User: The target is a tRNA pseudouridine synthase from Polarella glacialis, possibly just one domain: MVTCWKRYVYRIPLCGDQGIDVLRSFCETATQVVGAGSSDRPLDITQMQAAAALLLGSHDFAGFQSRGGRQSTVRTLHRCEVLEEFPSVAIVMEADGFLMHMCRILAGTLLEVGAGLRRPEQVLRIFESGNRSEAGPTLAAAGLCLEHVEHEKKWSQQLSESISLEVTWPPLPDSAT

The starting design is a 63-residue minibinder: SILEELIEKAVEFYNTGASEDEMISLAIEFGKEINKEGMTEETAKKLNEFKEIYKEYKKKLAQ

Computed backbone of the complex, before any changes:
Amino acid sequence: MVTCWKRYVYRIPLCGDQGIDVLRSFCETATQVVGAGSSDRPLDITQMQAAAALLLGSHDFAGFQSRGGRQSTVRTLHRCEVLEEFPSVAIVMEADGFLMHMCRILAGTLLEVGAGLRRPEQVLRIFESGNRSEAGPTLAAAGLCLEHVEHEKKWSQQLSESISLEVTWPPLPDSAT
Amino acid sequence: SILEELIEKAVEFYNTGASEDEMISLAIEFGKEINKEGMTEETAKKLNEFKEIYKEYKKKLAQ
């Protein structure tokens, strides 16, 4: 039985300027230009949503991992949404698999976009370079929640004993058999 | 289809020199529709088309 895909959600608390304070705290573990202008602005959710749309699909995510391993770095991110869930922002990510720290790095990169430190289209350049130093900081593990794991269903021994009649139901998912 | 309409709008935005805010709003609409319909061979193909248009639009702005 093999895992088909997982859903992680990274939640960033919001309280006035707390989104900025969260970014500053996490970026102490990464190179960050704090003097790019003090920001009294809330996170730009619109910009974050645009970047999330550009992250969707099949890409080499090597730039969004902490350490390479033996496996391929190509993954398919089939859902990536930034939702306002007062008192937080939720970053929903679904993929066929995730690289080491990938969700936390994606969230950190999106947070930089929301803070005005990165333009949305720059995420596309990270795919091209594969360079971890061009991505955002690895946000703290405490913000990340594994919400769903989808497994391939075990095929039944009944496939060897009987074949379901040729009823295709429901029509929407026509997995005939 | 909705995705095809959004791609047509993206081409129009590229050709007419739409503002960055307009294109960002369109990218958000596109992403929402992909998230709603799910990733299939068809939606992935349209997503790639949209991304190529977006890249060309940003190149045009940089000039």

Where does it sit?

Reply: Its second and third helices lie against a target surface that includes the helix from Thr46 to Leu54, the loop at Leu56, the strand around His78 and the helix bearing Glu121 and Leu124. All structures and outcomes here are computed, and none has been checked by experiment.

User: The first trial changes binder Glu52 to Arg in helix 3, where the glutamate has no steady target contact. Where does the variant land relative to the starting design?

Reply: Below it in the predictions. Arginine makes no steady contact either, so the interface doesn't explain the drop. The start remains the parent sequence, on which the next substitution is made.

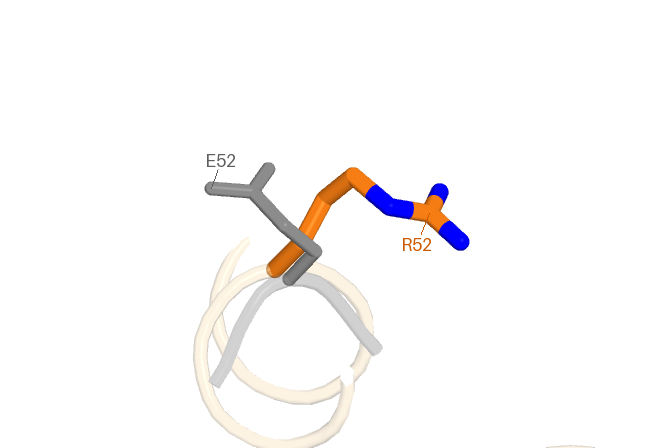
Binder Glu52 to Arg, with the old side chain gray and the new one orange; target residues, blue in close-ups, are too distant to appear here. Throughout, dashed lines are the polar contacts of just the one model drawn; only those that persist from model to model count as bonds in the text.

User: Binder Ile34, in helix 2, packs against target Leu56, and binder Lys55, in helix 3, against target Leu124. With Ile34 to Arg and Lys55 to Tyr, is the complex more or less stable?

Reply: Much less stable, as modelled, with no reliable placement of the binder. Putting a charge against a leucine may be costly, but either substitution could be responsible. Neither is kept.

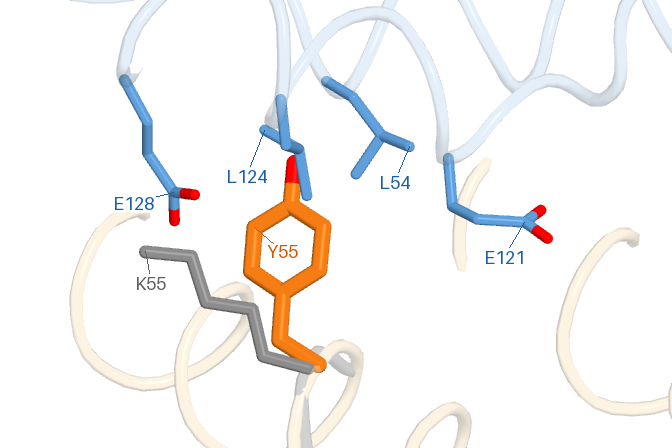
Lys55 to Tyr, overlaid on the earlier pose, with target Leu54, Glu121, Leu124 and Glu128.

User: Next come Glu49 to Arg and Lys58 to Met in helix 3. Binder Glu49 has no steady contact, while Lys58 packs and forms a salt bridge with target Glu121, close to target Arg119. Is this variant preferred?

Reply: Yes, it is predicted to bind far better and becomes the parent sequence. Binder Arg49 has no steady contact, and Met58 still packs on target Glu121. Removing a positive charge near Arg119 may outweigh losing the salt bridge, though neither substitution is tested alone.

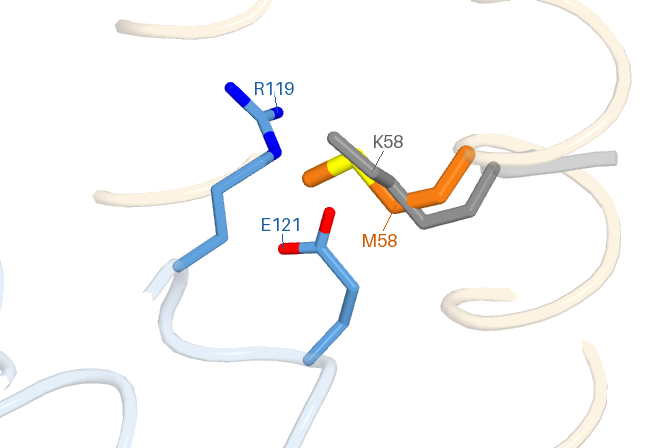
Lys58 to Met beside target Arg119 and Glu121.

User: Binder Ile28, in helix 2, rests on target Thr46, Gln49 and Ala50. Where does Ile28 to Leu land?

Reply: Below the parent sequence in predicted binding, so it is dropped. Leucine touches the same residues. Its different branching may fit less comfortably, but the contacts don't show why.

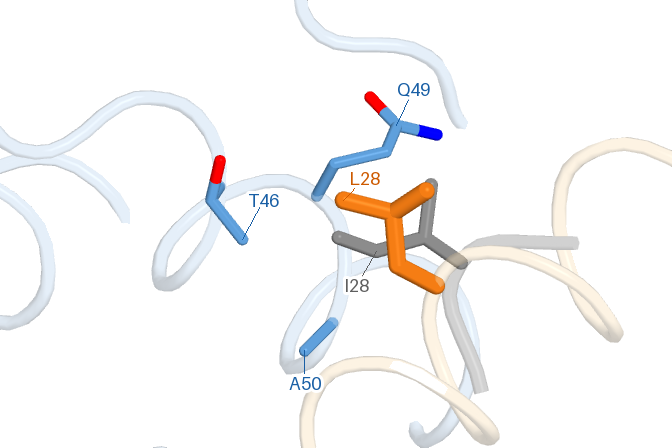
Ile28 to Leu against target Thr46, Gln49 and Ala50.

User: Binder Met39, in a loop, packs on target His78, and binder Leu47, in helix 3, on target Leu56. What do Met39 to Tyr and Leu47 to Arg do to stability?

Reply: The computed complex is far less stable and has no dependable pose, so both are discarded. A rigid ring may not fit where methionine does, and arginine is a poor partner for Leu56, but their effects can't be separated.

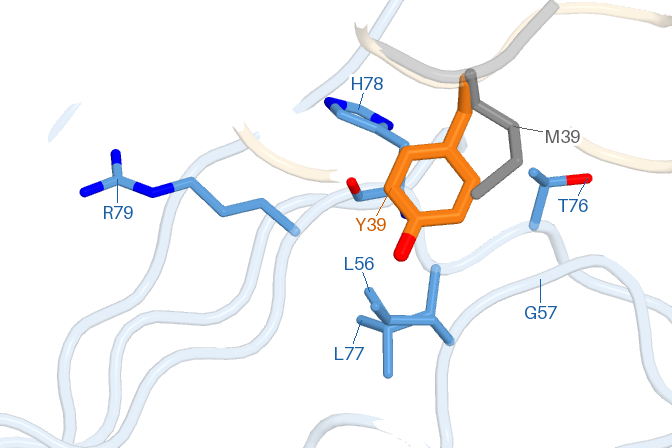
Met39 to Tyr, overlaid on the earlier pose, near target Leu56, Gly57 and Thr76 to Arg79.

User: Would Met39 to Asp alone, at that same contact with target His78, be preferred?

Reply: No, the parent sequence is predicted to bind far better and stays. The variant's pose is uncertain. Short, charged aspartate probably cannot replace methionine's flexible, nonpolar packing.

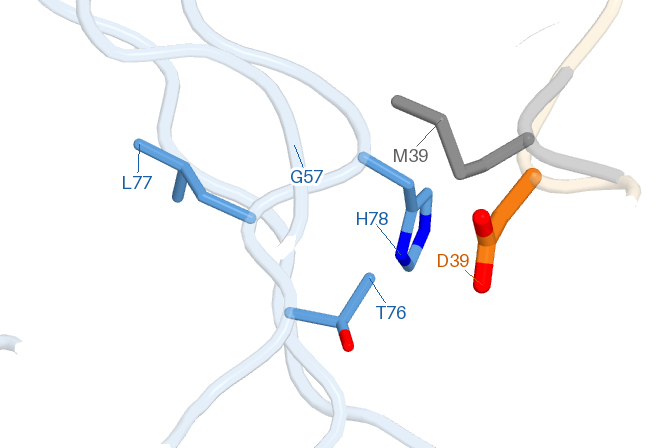
Met39 to Asp near target Gly57, Thr76, Leu77 and His78.

User: Neither binder Glu4, in helix 1, nor Ala44, in helix 3, steadily touches the target. Where do Glu4 to Asp and Ala44 to Glu land together?

Reply: Above the parent sequence in the predictions, and both carry forward. Binder Glu44 reaches target Ser58, packing on it and hydrogen bonding to its backbone and side chain. Asp4 makes no steady contact, so those bonds are the likelier explanation, although the pair is not tested separately.

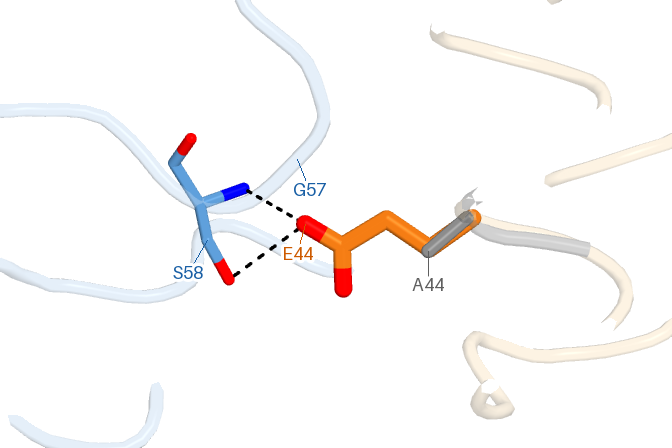
Ala44 to Glu beside target Gly57 and Ser58.

User: Binder Gly31, in helix 2, only grazes target Ala53 and Leu56, and binder Leu47 packs on that same leucine. Is the complex more or less stable with Gly31 to Leu and Leu47 to Ile?

Reply: Far less stable by prediction, with no clear binding pose, so neither stays. Glycine may mark a spot with no room for a side chain, though reshaping binder residue 47 could also hurt.

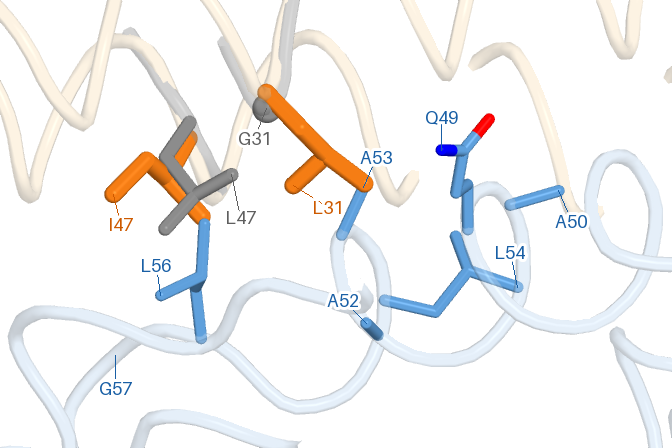
Gly31 to Leu and Leu47 to Ile, overlaid on the earlier pose, with nearby target residues including Ala53, Leu54 and Leu56.

User: Binder Ile28 lies on target Thr46, Gln49 and Ala50, and binder Glu44 bonds to target Ser58. Would Ile28 to Phe with Glu44 to Gln be preferred?

Reply: No, the parent sequence is expected to bind far better and is retained. Binder Phe28 keeps only target Gln49, and binder Gln44 merely brushes Ser58. Binder Ile24 gains target Gln47, while binder Lys55 loses target Leu124. The ring may shift the binder, and the lost hydrogen bonds may add to the cost.

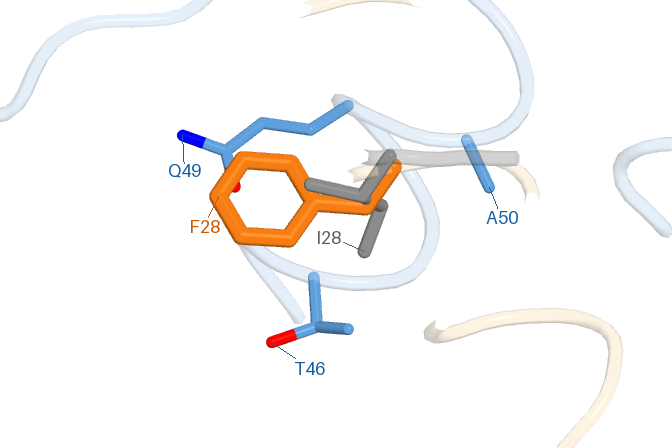
Ile28 to Phe against target Thr46, Gln49 and Ala50.

User: Where does Ile28 to Ala land, on that same patch of target Thr46, Gln49 and Ala50?

Reply: Above the parent sequence in predicted binding, and it takes over. Alanine touches only target Gln49, but binder Ile24 now packs on target Gln47, and binder Met39 trades target Gly57 for Leu56. A smaller side chain may let the helix settle better.

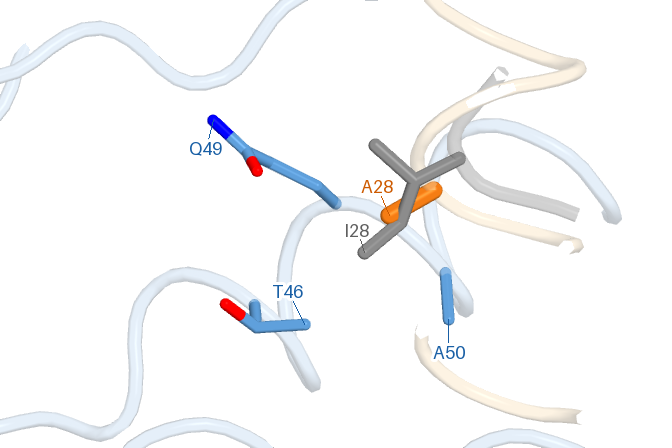
Ile28 to Ala facing target Thr46, Gln49 and Ala50.

User: Binder Gly31 still only skims target Ala53 and Leu56. Does Gly31 to Ile alone make the complex more or less stable?

Reply: Much less stable in the model, so glycine stays. Isoleucine packs on target Gln49, Ala52, Ala53 and Leu56, and binder Ile24 and Ala28 also gain contacts. However, binder Lys51 loses its hydrogen bond to the backbone of target Leu54. The added bulk seems to wedge the binder out of position, so more contacts need not mean a better fit.

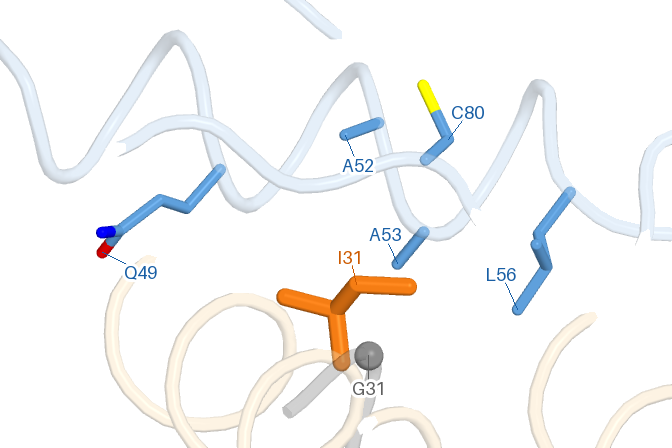
Gly31 to Ile among target Gln49, Ala52, Ala53, Leu56 and Cys80.

User: In helix 2, binder Ala27 touches target Ala50, and binder Ala28 touches target Gln49. Would Ala27 to Val with Ala28 to Tyr be preferred?

Reply: No, the parent sequence has better predicted binding and stands. Valine adds target Leu54 and tyrosine adds target Thr46, while binder Tyr54 gains target Leu124. Yet the Ile24 and Met39 contacts that came with Ala28 disappear, suggesting that one or both larger side chains undo that fit.

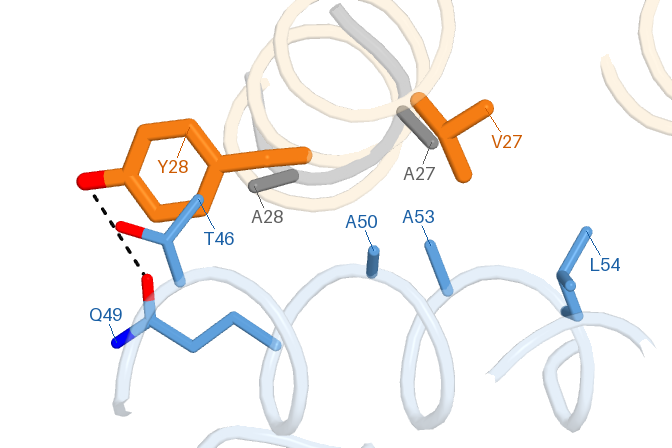
Ala27 to Val and Ala28 to Tyr with target Thr46, Gln49, Ala50, Ala53 and Leu54.

User: Binder Gly31 sits by target Ala53 and Leu56, and binder Lys55 now has a salt bridge to target Glu128 besides packing on Leu124. Where do Gly31 to Lys and Lys55 to Arg land?

Reply: Far below the parent sequence in the predictions, without a trustworthy pose, so both are dropped. Arginine preserves the charge at binder position 55, which makes crowding at 31 the likelier cause, though this is not isolated.

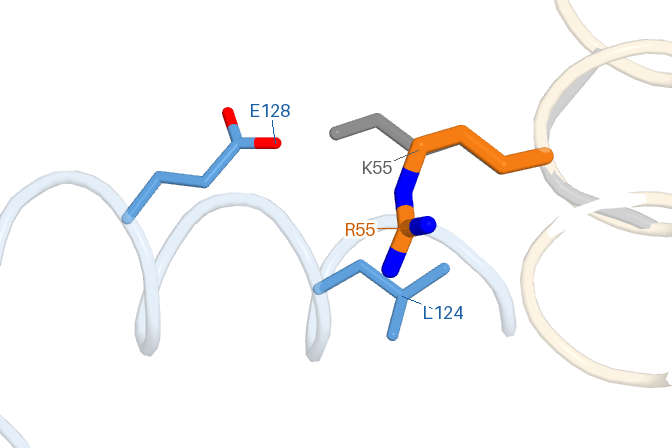
Lys55 to Arg, overlaid on the earlier pose, with target Leu124 and Glu128.

User: Binder Lys51, in helix 3, hydrogen bonds to target His59 and the backbones of target Leu54 and Leu56, and packs on Leu54 and His59. How stable is the complex with Lys51 to Arg?

Reply: About equally stable, as computed, and the parent sequence keeps lysine. Arginine retains those hydrogen bonds and packs on target His59 and Leu124. Either long, positive donor appears to serve.

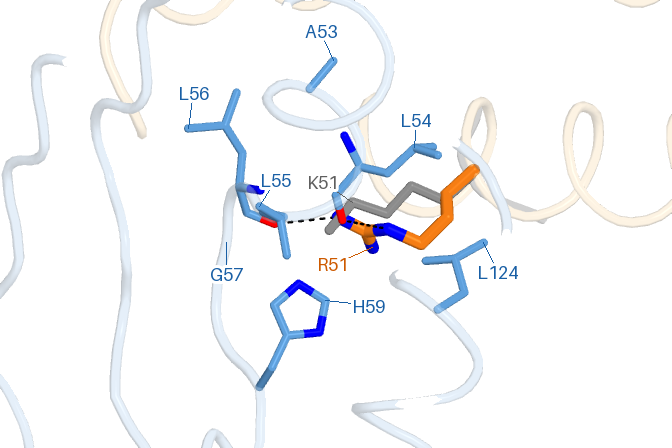
Lys51 to Arg with target Ala53 to Gly57, His59 and Leu124.

User: Binder Ala27 packs on target Ala50, and binder Met58 on target Glu121. Would Ala27 to Trp with Met58 to Arg be preferred?

Reply: No, predicted binding is far worse, and neither carries forward. Tryptophan lies on target Ala53 and Leu54, and arginine hardly reaches Glu121. Despite some new packing elsewhere, binder Glu44 loses its bonds to target Ser58, and binder Ile24 loses target Gln47. The ring may displace the binder, and a positive charge near target Arg119 may also hurt.

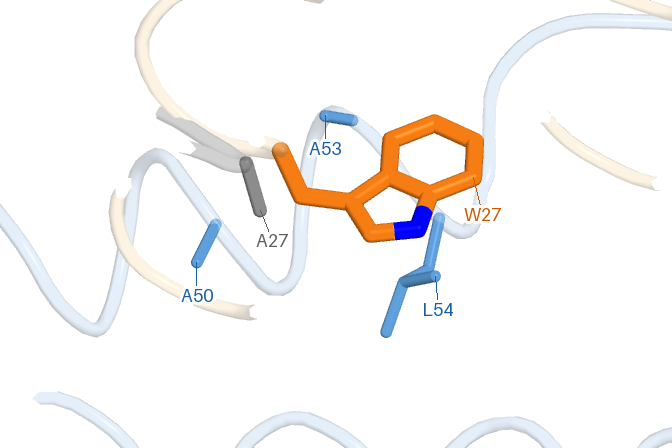
Ala27 to Trp against target Ala50, Ala53 and Leu54.

User: Binder Ala28 touches target Gln49, and binder Gly31 lightly meets target Ala53 and Leu56. Where do Ala28 to Ile and Gly31 to Val land?

Reply: Far below the parent sequence by prediction, with no convincing pose, so both are rejected. This reverses a favorable substitution and fills the space at glycine, and both probably contribute.

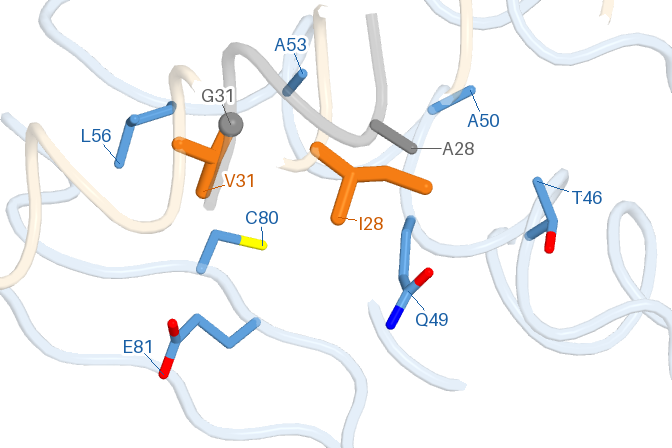
Ala28 to Ile and Gly31 to Val, with nearby target residues including Gln49, Ala53, Leu56 and Cys80.

User: Which design is best overall?

Reply: The one carrying Glu4 to Asp, Ile28 to Ala, Ala44 to Glu, Glu49 to Arg and Lys58 to Met. It is predicted to bind far better than the start, with a confidently modelled interface.

Its sequence is: SILDELIEKAVEFYNTGASEDEMISLAAEFGKEINKEGMTEETEKKLNRFKEIYKEYMKKLAQ

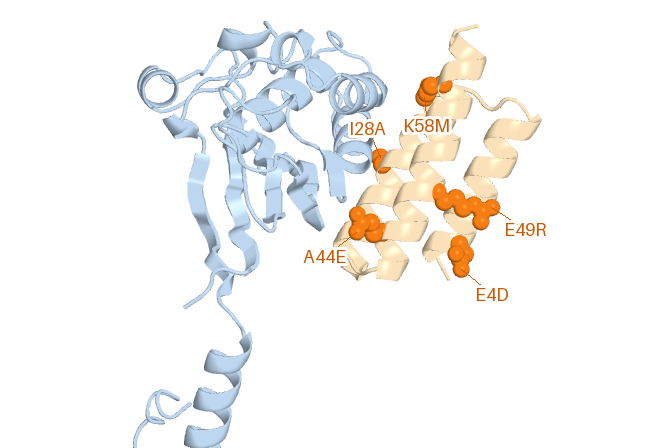
The final complex, with the target pale blue, the binder pale orange and side chains that differ from the start as orange spheres.

User: What does this target want from a binder?

Reply: The predictions favor small residues facing the target helix around Gln49 to Ala53: glycine at binder position 31, alanine at 28 and probably alanine at 27. They also favor nonpolar packing around target Leu56, supplied by binder Ile34, Leu47 and Met39, with the methionine also meeting target His78.

Polar contacts surround that patch. Binder position 51 suits lysine or arginine bonding to target His59 and the nearby backbone, and 44 appears to suit glutamate reaching target Ser58. Neutral methionine at binder position 58 looks suitable beside target Arg119 and Glu121. The best model also pairs binder Lys55 with target Glu128 and binder Glu20 with target Arg119, packs binder Tyr54 on target Leu54 and Glu121, and bonds binder Asn35 to the backbone of target Cys80, though no trial isolates these contacts.

The predictions disfavor added bulk at binder position 31 and large side chains at 28. Less certainly, they argue against enlarging 27 or restoring a positive charge at 58. They also disfavor aspartate at 39 and, from paired substitutions only, arginine at 34 or 47, where the charge would face target Leu56.